# Varying an antibody Fv against a RelE/ParE family toxin

A glutamate projects from one helix of the target, placing a negative charge beside a patch of leucines and phenylalanines. The target is a bacterial RelE/ParE family toxin from a type II toxin-antitoxin system, and the binder is an antibody Fv.

Target: MSRSLAFRRQARQEFDAAGDWYERERSGLGQAFLAEVERVLQRVVSNPEAFPEVLEGIRKAVIKRFPYCLYFRIRGEVIVVLAVFHSARNPAVWRTRK

Starting design: VH: QVQLQQSGPRLVRPSQTLSLTCAISGDSINNGNNYWSWIRQSPSRGLEWLGRTFAAVEDVNDYAVSVKSRITVNPDTSRNQFTLQLNSVTPEDTALYYCAREKQASQVLSRIIDYWGQGTLVTVSS VL: QSALTQPASVSGSPGQSITISCTGTSSNPWLINYISWYQQHPDKAPKVLLYEVNKRPSGVSSRFSGSKSGNTASLTISGLQAEDQADYHCSSGSTWSPGVFGGGTKLTVL

A model of the two together, with the target as the first chain:
């Protein structure tokens, strides 16, 4: 049984902004970013427990080749994406998200 | 057999709020595989995706940029239905409005619209 | 203007094959990866024909097929029949992006 995926509003906004920023930097780079995020999310929904827990209930997935991390929580049959964050930024911004 | 039954007023005055309701039978609004969306159609703009909600998790909404400042899509889990509210309407919001189910496709990130309501023609005029 | 561009109309004779294109923008190339196609007869709601570019739901005729090349997805209808006369809409939608529809294509069967 495959789990569903949902982006919380703030995570949606962060993801969109990152993709747009990369596409402005170079044509096709936003597509490459989206492709890596897609690959990561497919692994997350198939085996979410393989990803390290960095806070209580919150797991981290590294987006390969890009300095971004995806933070998510498992809620039953749903994977809830809480943040899409540049890996150098202060994690306090997303720590209170549920 | 999933069915989506729409209701709501067919005439709305400019500057008012357009409100429509979509009642779901044959599925639960809390089904974690499905998003619930509103789409409208006009001769000048064709089909226009407006927004969606995912009732299995709080605070999961996506809205089209063109309407995001005016739109709210709310689930009502106790009645197994969801609503569209579009504020500050103008005659350009006159359209045939559909509610729809967005089902998870074979790829986990892919969604298709597999069930549509009957449509509600809403006219915005004074 | 939609992020997905379709021809306004196409036509064909019974028995022929026709193709309807759906082209994304260069700034949103990922849209083509999630293309679905919808058929709409007059006064009816759209009905899904294809999803994920080339997959058919159960009950949809194999005369409908899909492909993509570059930034363009295509719907091909083979063995054209009178009942295929309808409007055809491409759409892109994913869990992470808002949905979008093309402008629609009116198919006339001559």
């Amino acid at each position: 049984m495959s789990r569903s995926l949902a982006f919380r509003r703030q995570a949606r906004q962060e993801f969109d902004a990152a993709g747009d920023w990369y596409e402005r930097e170079r044509s096709g780079l936003g597509q490459a970013f989206l492709a890596e995020v897609e690959r990561v999310l497919q692994r997350v929904v198939s085996n979410p427990e393989a990803f390290p827990e960095v806070l209580e209930g919150i797991r981290k997935a590294v987006i390969k080749r890009f300095p971004y991390c995806l933070y998510f929580r498992i809620r039953g049959e749903v994977i809830v994406v809480l943040a899409v964050f540049h890996s150098a930024r202060n994690p306090a911004v997303w720590r209170t998200r549920k | 057999q999933v069915q989506l039954q729409q209701s709501g007023p067919r005439l709305v005055r400019p500057s008012q709020t357009l409100s429509l309701t979509c009642a779901i039978s044959g599925d639960s609004i809390n089904n974690g595989n499905n998003y619930w969306s509103w789409i409208r159609q006009s001769p000048s703009r064709g089909l226009e995706w407006l927004g969606r909600t995912f009732a299995a998790v709080e605070d999961v909404n996506d809205y089209a940029v063109s309407v995001k400042s005016r739109i709210t899509v709310n689930p009502d889990t106790s009645r197994n239905q969801f609503t569209l509210q579009l504020n500050s309407v103008t005659p350009e919001d006159t359209a045939l409005y559909y509610c729809a189910r967005e089902k998870q496709a074979s790829q986990v990130l892919s969604r298709i619209i597999d069930y549509w309501g009957q449509g509600t023609l809403v006219t915005v005029s004074s | 203007q939609s992020a997905l561009t379709q021809p306004a109309s196409v036509s064909g004779s019974p028995g022929q094959s026709i193709t309807i294109s759906c082209t994304g923008t260069s700034s949103n190339p990922w849209l083509i990866n999630y293309i679905s196609w919808y058929q709409q007869h007059p006064d009816k709601a759209p009905k899904v024909l294809l999803y994920e570019v080339n997959k058919r739901p159960s009950g949809v005729s194999s005369r409908f097929s899909g492909s993509k090349s570059g930034n363009t997805a295509s719907l091909t209808i083979s063995g054209l029949q009178a009942e295929d006369q309808a409007d055809y809409h491409c759409s892109s939608g994913s869990t992470w992006s808002p949905g979008v529809f093309g402008g629609g294509t009116k198919l006339t069967v001559l």

HC and LC mark the binder's heavy and light chains, and numbering is sequential along each chain. All structures here are modeled, so every effect on binding is a prediction, not a measurement.

At the start, CDR-H1 and CDR-H2 meet the target's strands around S4 and V78, while CDR-H3 and the light chain cover the helical face around that glutamate, E38. Each round alters the current lead, the best design so far.

1. In the presence of HC D59W + LC Y34H, predicted binding appears greatly diminished. LC Y34 hydrogen-bonds to target E38, whereas HC D59 only grazes target R8 and R9. The shorter histidine might fail to reach the glutamate, but the variant cannot be placed reliably on the target, and neither change can be blamed alone.

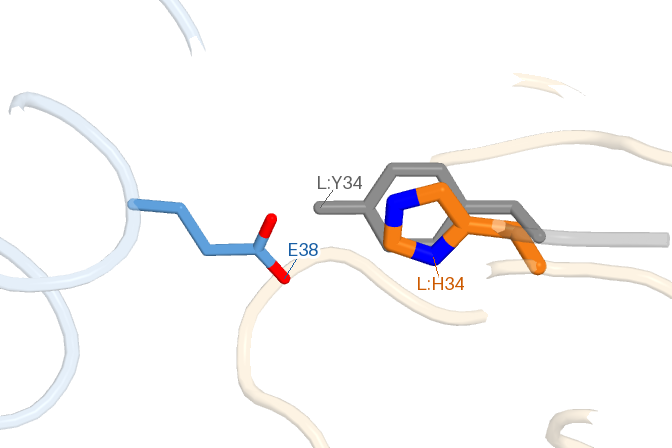
LC Y34H beside target E38, with the old side chain gray, the new one orange and target residues blue. The close-ups each come from a single predicted structure, whose polar contacts are dashed; the text goes by what most predictions agree on, which may be fewer bonds.

2. When you put HC L109K + LC S27Y into the binder, predicted affinity holds. The CDR-H3 leucine rests against target L5, E38 and L41, while lysine merely brushes Q42. In CDR-L1, tyrosine reaches target E23 where serine has no steady partner. Gain and loss may cancel, and neither change is kept.

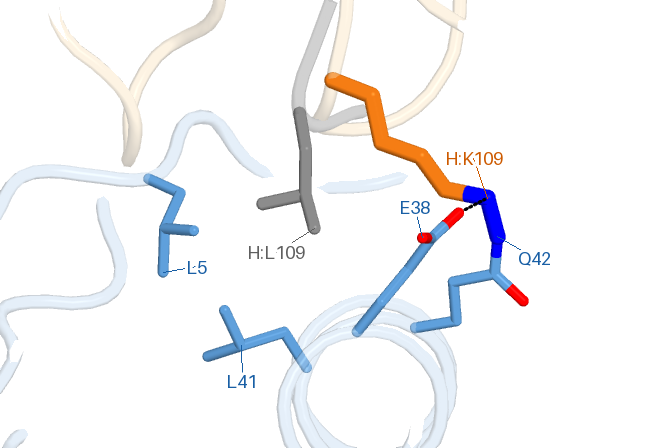
HC L109K with target L5, E38, L41 and Q42.

3. The binder with HC L109H is predicted to match the current lead. Histidine trades the leucine's contacts for one with target Q42, and LC W96 loses target L34. Leucine seems replaceable in this setting, though the starting design stays the lead.

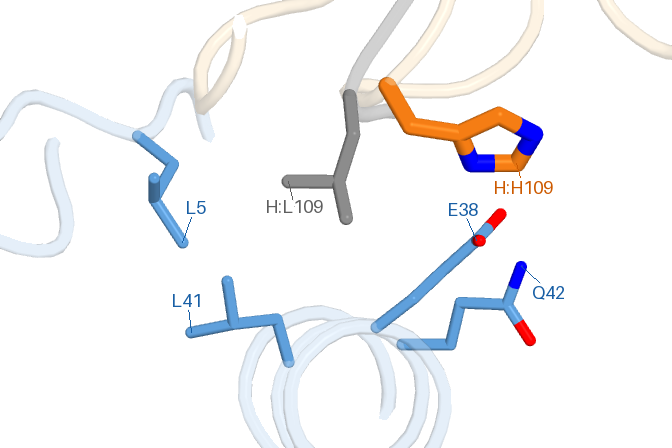
HC L109H among target L5, E38, L41 and Q42.

4. The computed outcome of HC Q104T is an improvement in target engagement. This CDR-H3 glutamine hydrogen-bonds to target S4, which the shorter, branched threonine hardly reaches. LC T95 also loosens from target L5. These contacts do not explain the gain, but HC Q104T is carried forward.

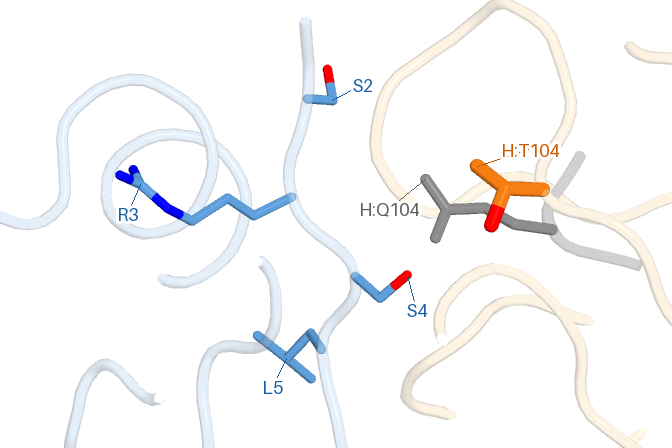
HC Q104T beside target S2, R3, S4 and L5.

5. After LC T95W, binding is expected to be reduced. The CDR-L3 threonine skims target L5, while tryptophan lies against F7, F15 and L41. Meanwhile HC L109 gives up target L41 and Q42 for E38. The large ring may compete with CDR-H3 for room, and it is dropped.

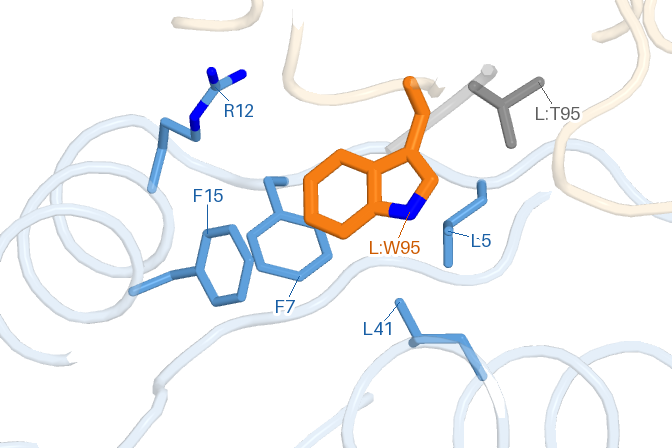
LC T95W with target L5, F7, F15 and L41.

6. With HC G32A + HC Y35R present, modeled binding appears enhanced. Both CDR-H1 positions keep their hydrogen bonds, from the backbone of HC 32 to target S4 and from HC 35 to the backbone of target L5. The pose shifts, however: HC E58 gains a salt bridge to target R8, HC V108 meets target L5 and L41, and HC R52 no longer sits near the like charge of target R12. These gains plausibly outweigh the contacts that HC D59 and V60 lose with target R9 and R8. Both changes are kept and share the credit.

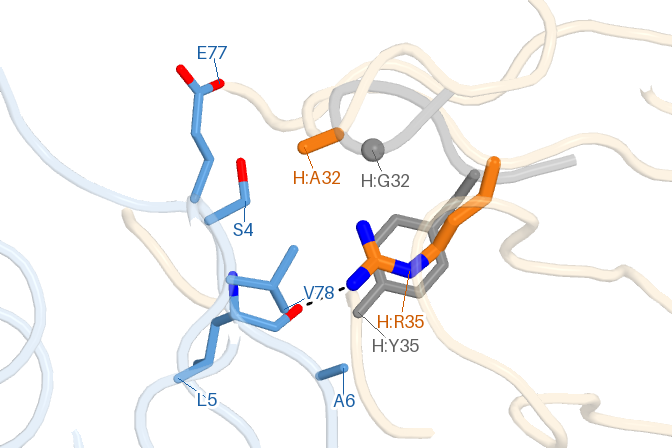
HC G32A + HC Y35R near target S4, L5, A6 and V78.

7. When you put HC V57Q into the binder, predicted affinity falls. Like valine, glutamine sits against target V78 and V80, but its CDR-H2 neighbor HC E58 loses its salt bridges to target R8 and R75. A longer, polar side chain on this greasy spot may unsettle the loop. Valine stays.

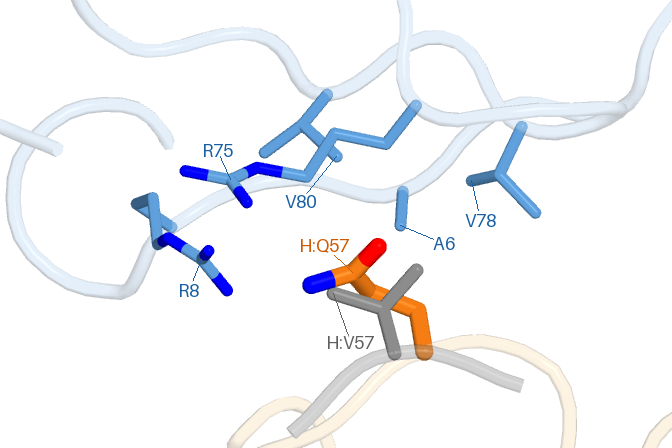
HC V57Q with target R8, R75, V78 and V80.

8. The binder with HC Q107R is predicted to outbind the current lead. The CDR-H3 glutamine already leans on target E38, and arginine preserves that contact while adding a salt bridge. With no other change involved, charge pairing is the likely reason. HC Q107R joins the lead.

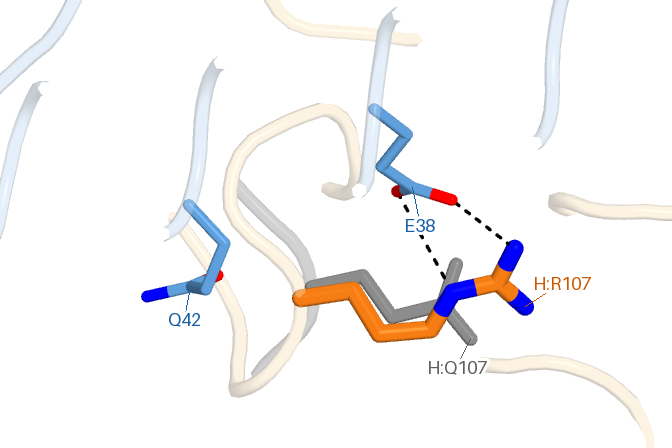
HC Q107R beside target E38 and Q42.

9. The computed outcome of HC V60R + HC L109H is a large loss. Where valine makes only glancing contact, arginine hydrogen-bonds to the backbone of target F7 but brings positive charge near R12. HC L109, by now against target F7, F15 and E38, retains only E38 as histidine. The links from HC N33 to target S4 and HC E58 to target R8 also go. Repulsion and lost hydrophobic contact may both contribute, and the pair is dropped.

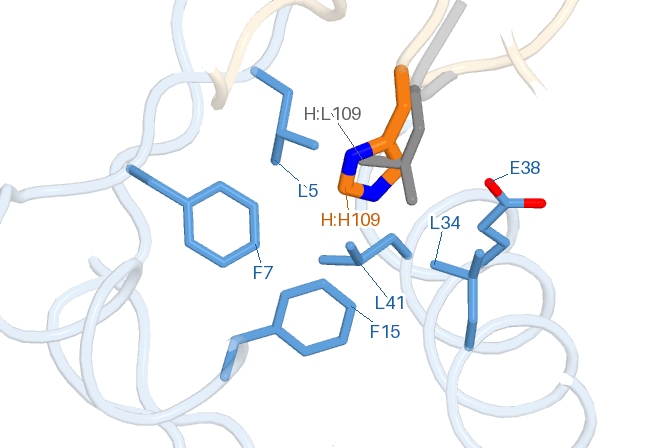
HC L109H with target F7, F15 and E38.

10. After HC T104Q, binding is expected to be essentially unchanged. Threonine has no steady target contact here, and the restored glutamine hydrogen-bonds to target S4 and the L5 backbone, while HC N33 loses its own bond to S4. Threonine's earlier advantage may depend on the surrounding design, but it stays.

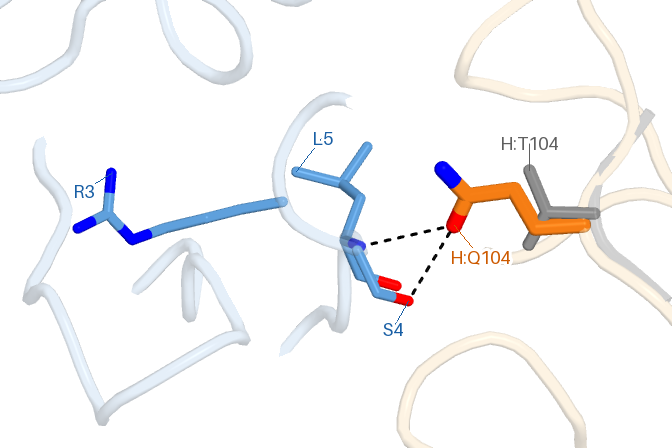
HC T104Q beside target R3, S4 and L5.

11. In the presence of LC W96Y, predicted binding appears unaffected. Both rings nestle against target F7, R12 and F15, and the tyrosine's backbone adds a hydrogen bond to R12. Elsewhere, HC L109 loses target F7 and F15, and LC Y34 loses target L34. A smaller aromatic seems adequate, though the lead keeps tryptophan.

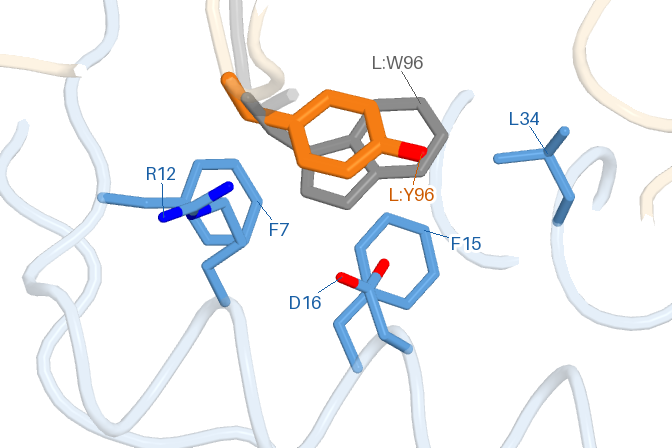
LC W96Y with target F7, R12 and F15.

12. When you put HC D59E into the binder, modeled affinity holds. Either acid only grazes target R8, so the added length apparently buys nothing, and LC Y34 slips from target L34 without evident cost. Aspartate stays.

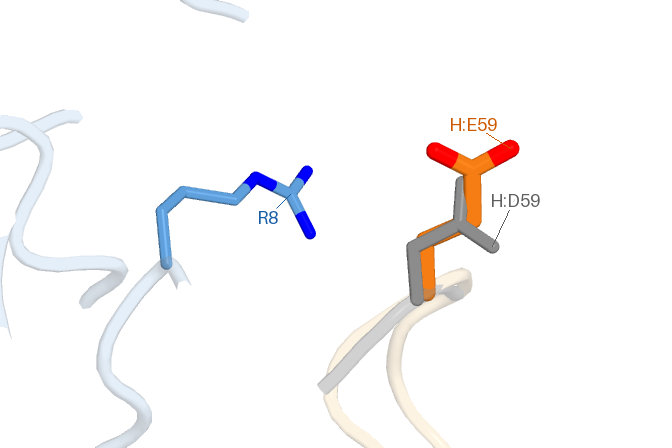
HC D59E beside target R8.

13. The binder with HC R35K + LC P98M is predicted to match the current lead. Lysine preserves arginine's hydrogen bond to the target L5 backbone, and methionine, like proline, scarcely meets target R12. The similar contacts fit the similar result, and neither change is adopted.

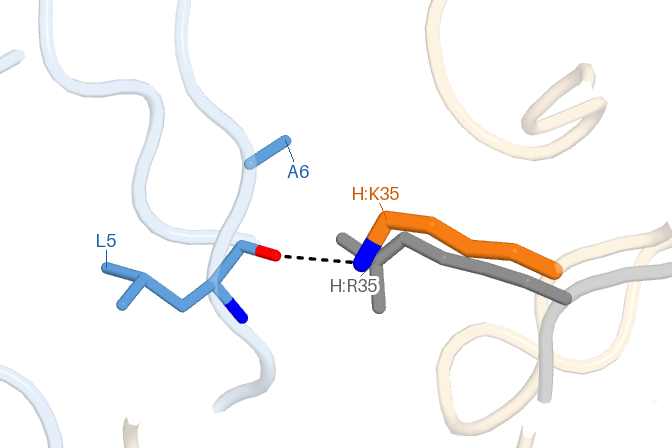
HC R35K next to target L5 and A6.

14. The computed outcome of HC L109E + LC P98S is a loss. Glutamate gives up leucine's contacts with target F7 and F15 and sets a negative charge beside E38. HC R107 also fits less closely against target E38, and LC W30 leaves target G19 and G30. Serine, like proline, only skims target R12, so the glutamate is the likelier cause, though it is not tested alone. Both are dropped.

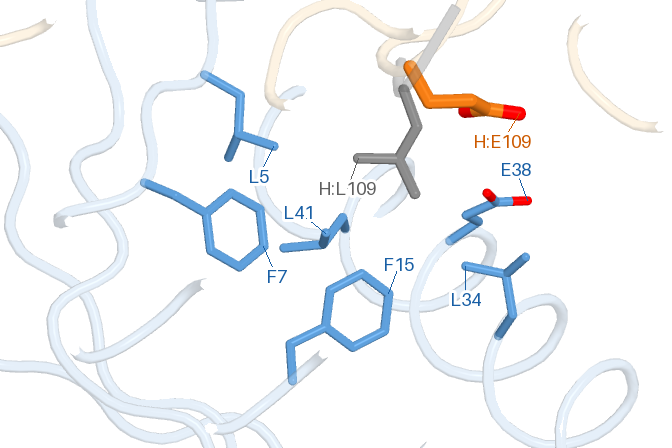
HC L109E with target F7, F15 and E38.

15. After HC V60I + LC G93Y, expected binding is about the same. Isoleucine firms up valine's faint contact with target A6, while LC position 93 has no steady target partner either way. LC T95 gains target L5 and F7, and HC N33 loses its bond to target S4. These differences may balance, and the current lead stands.

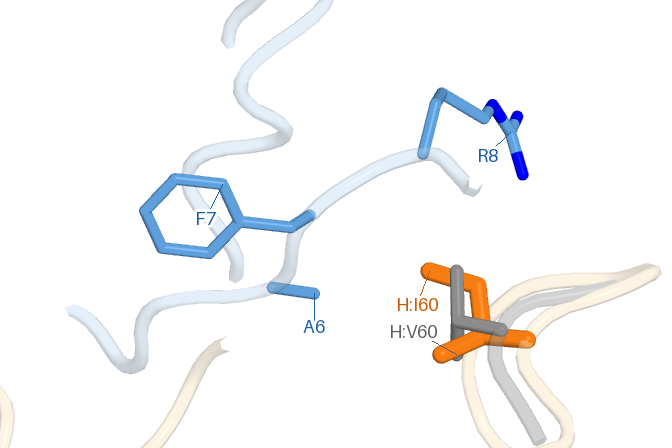
HC V60I beside target A6, F7 and R8.

The best design overall is the lead from round 8, carrying HC G32A + HC Y35R + HC Q104T + HC Q107R. It is predicted to bind far better than the start, with a confidently modeled interface.

Final design: VH: QVQLQQSGPRLVRPSQTLSLTCAISGDSINNANNRWSWIRQSPSRGLEWLGRTFAAVEDVNDYAVSVKSRITVNPDTSRNQFTLQLNSVTPEDTALYYCAREKTASRVLSRIIDYWGQGTLVTVSS VL: QSALTQPASVSGSPGQSITISCTGTSSNPWLINYISWYQQHPDKAPKVLLYEVNKRPSGVSSRFSGSKSGNTASLTISGLQAEDQADYHCSSGSTWSPGVFGGGTKLTVL

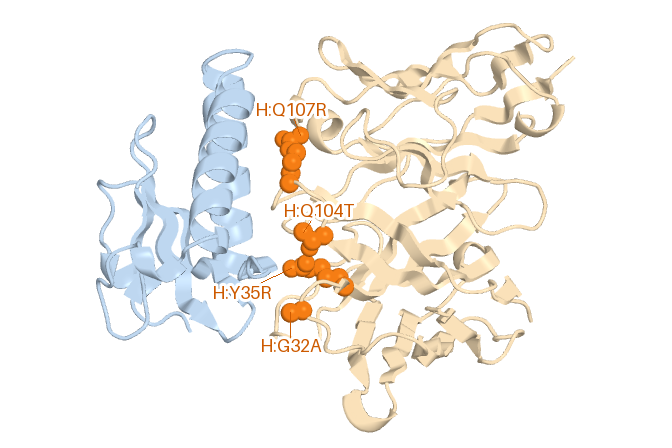
The final complex, with the target pale blue, the binder pale orange and side chains that differ from the start as orange spheres.

On the helical face, the predictions favor meeting target E38 with arginine at HC 107 and keeping the hydrogen-bonding tyrosine at LC 34. The nearby hydrophobic surface suits nonpolar partners: HC V108 at target L41 and V45, and HC L109 with tryptophan or tyrosine at LC 96 over target F7 and F15. LC W30 covers the adjoining surface around target G30 and L34.

Along the strands, the favored designs hydrogen-bond to target S4 and the L5 backbone through CDR-H1, where arginine or lysine serves at HC 35. They keep hydrophobic HC F54 and V57 against target V78, and the acids HC E58 and D62 opposite target R8, R75 and R12. Threonine at HC 104 fares at least as well as glutamine.

The predictions argue against glutamine at HC 57 and tryptophan at LC 95. With less certainty, because the changes come in pairs, they also disfavor an acid at HC 109, arginine at HC 60 near target R12, and HC D59W + LC Y34H. An added contact is best judged together with what its neighbors lose.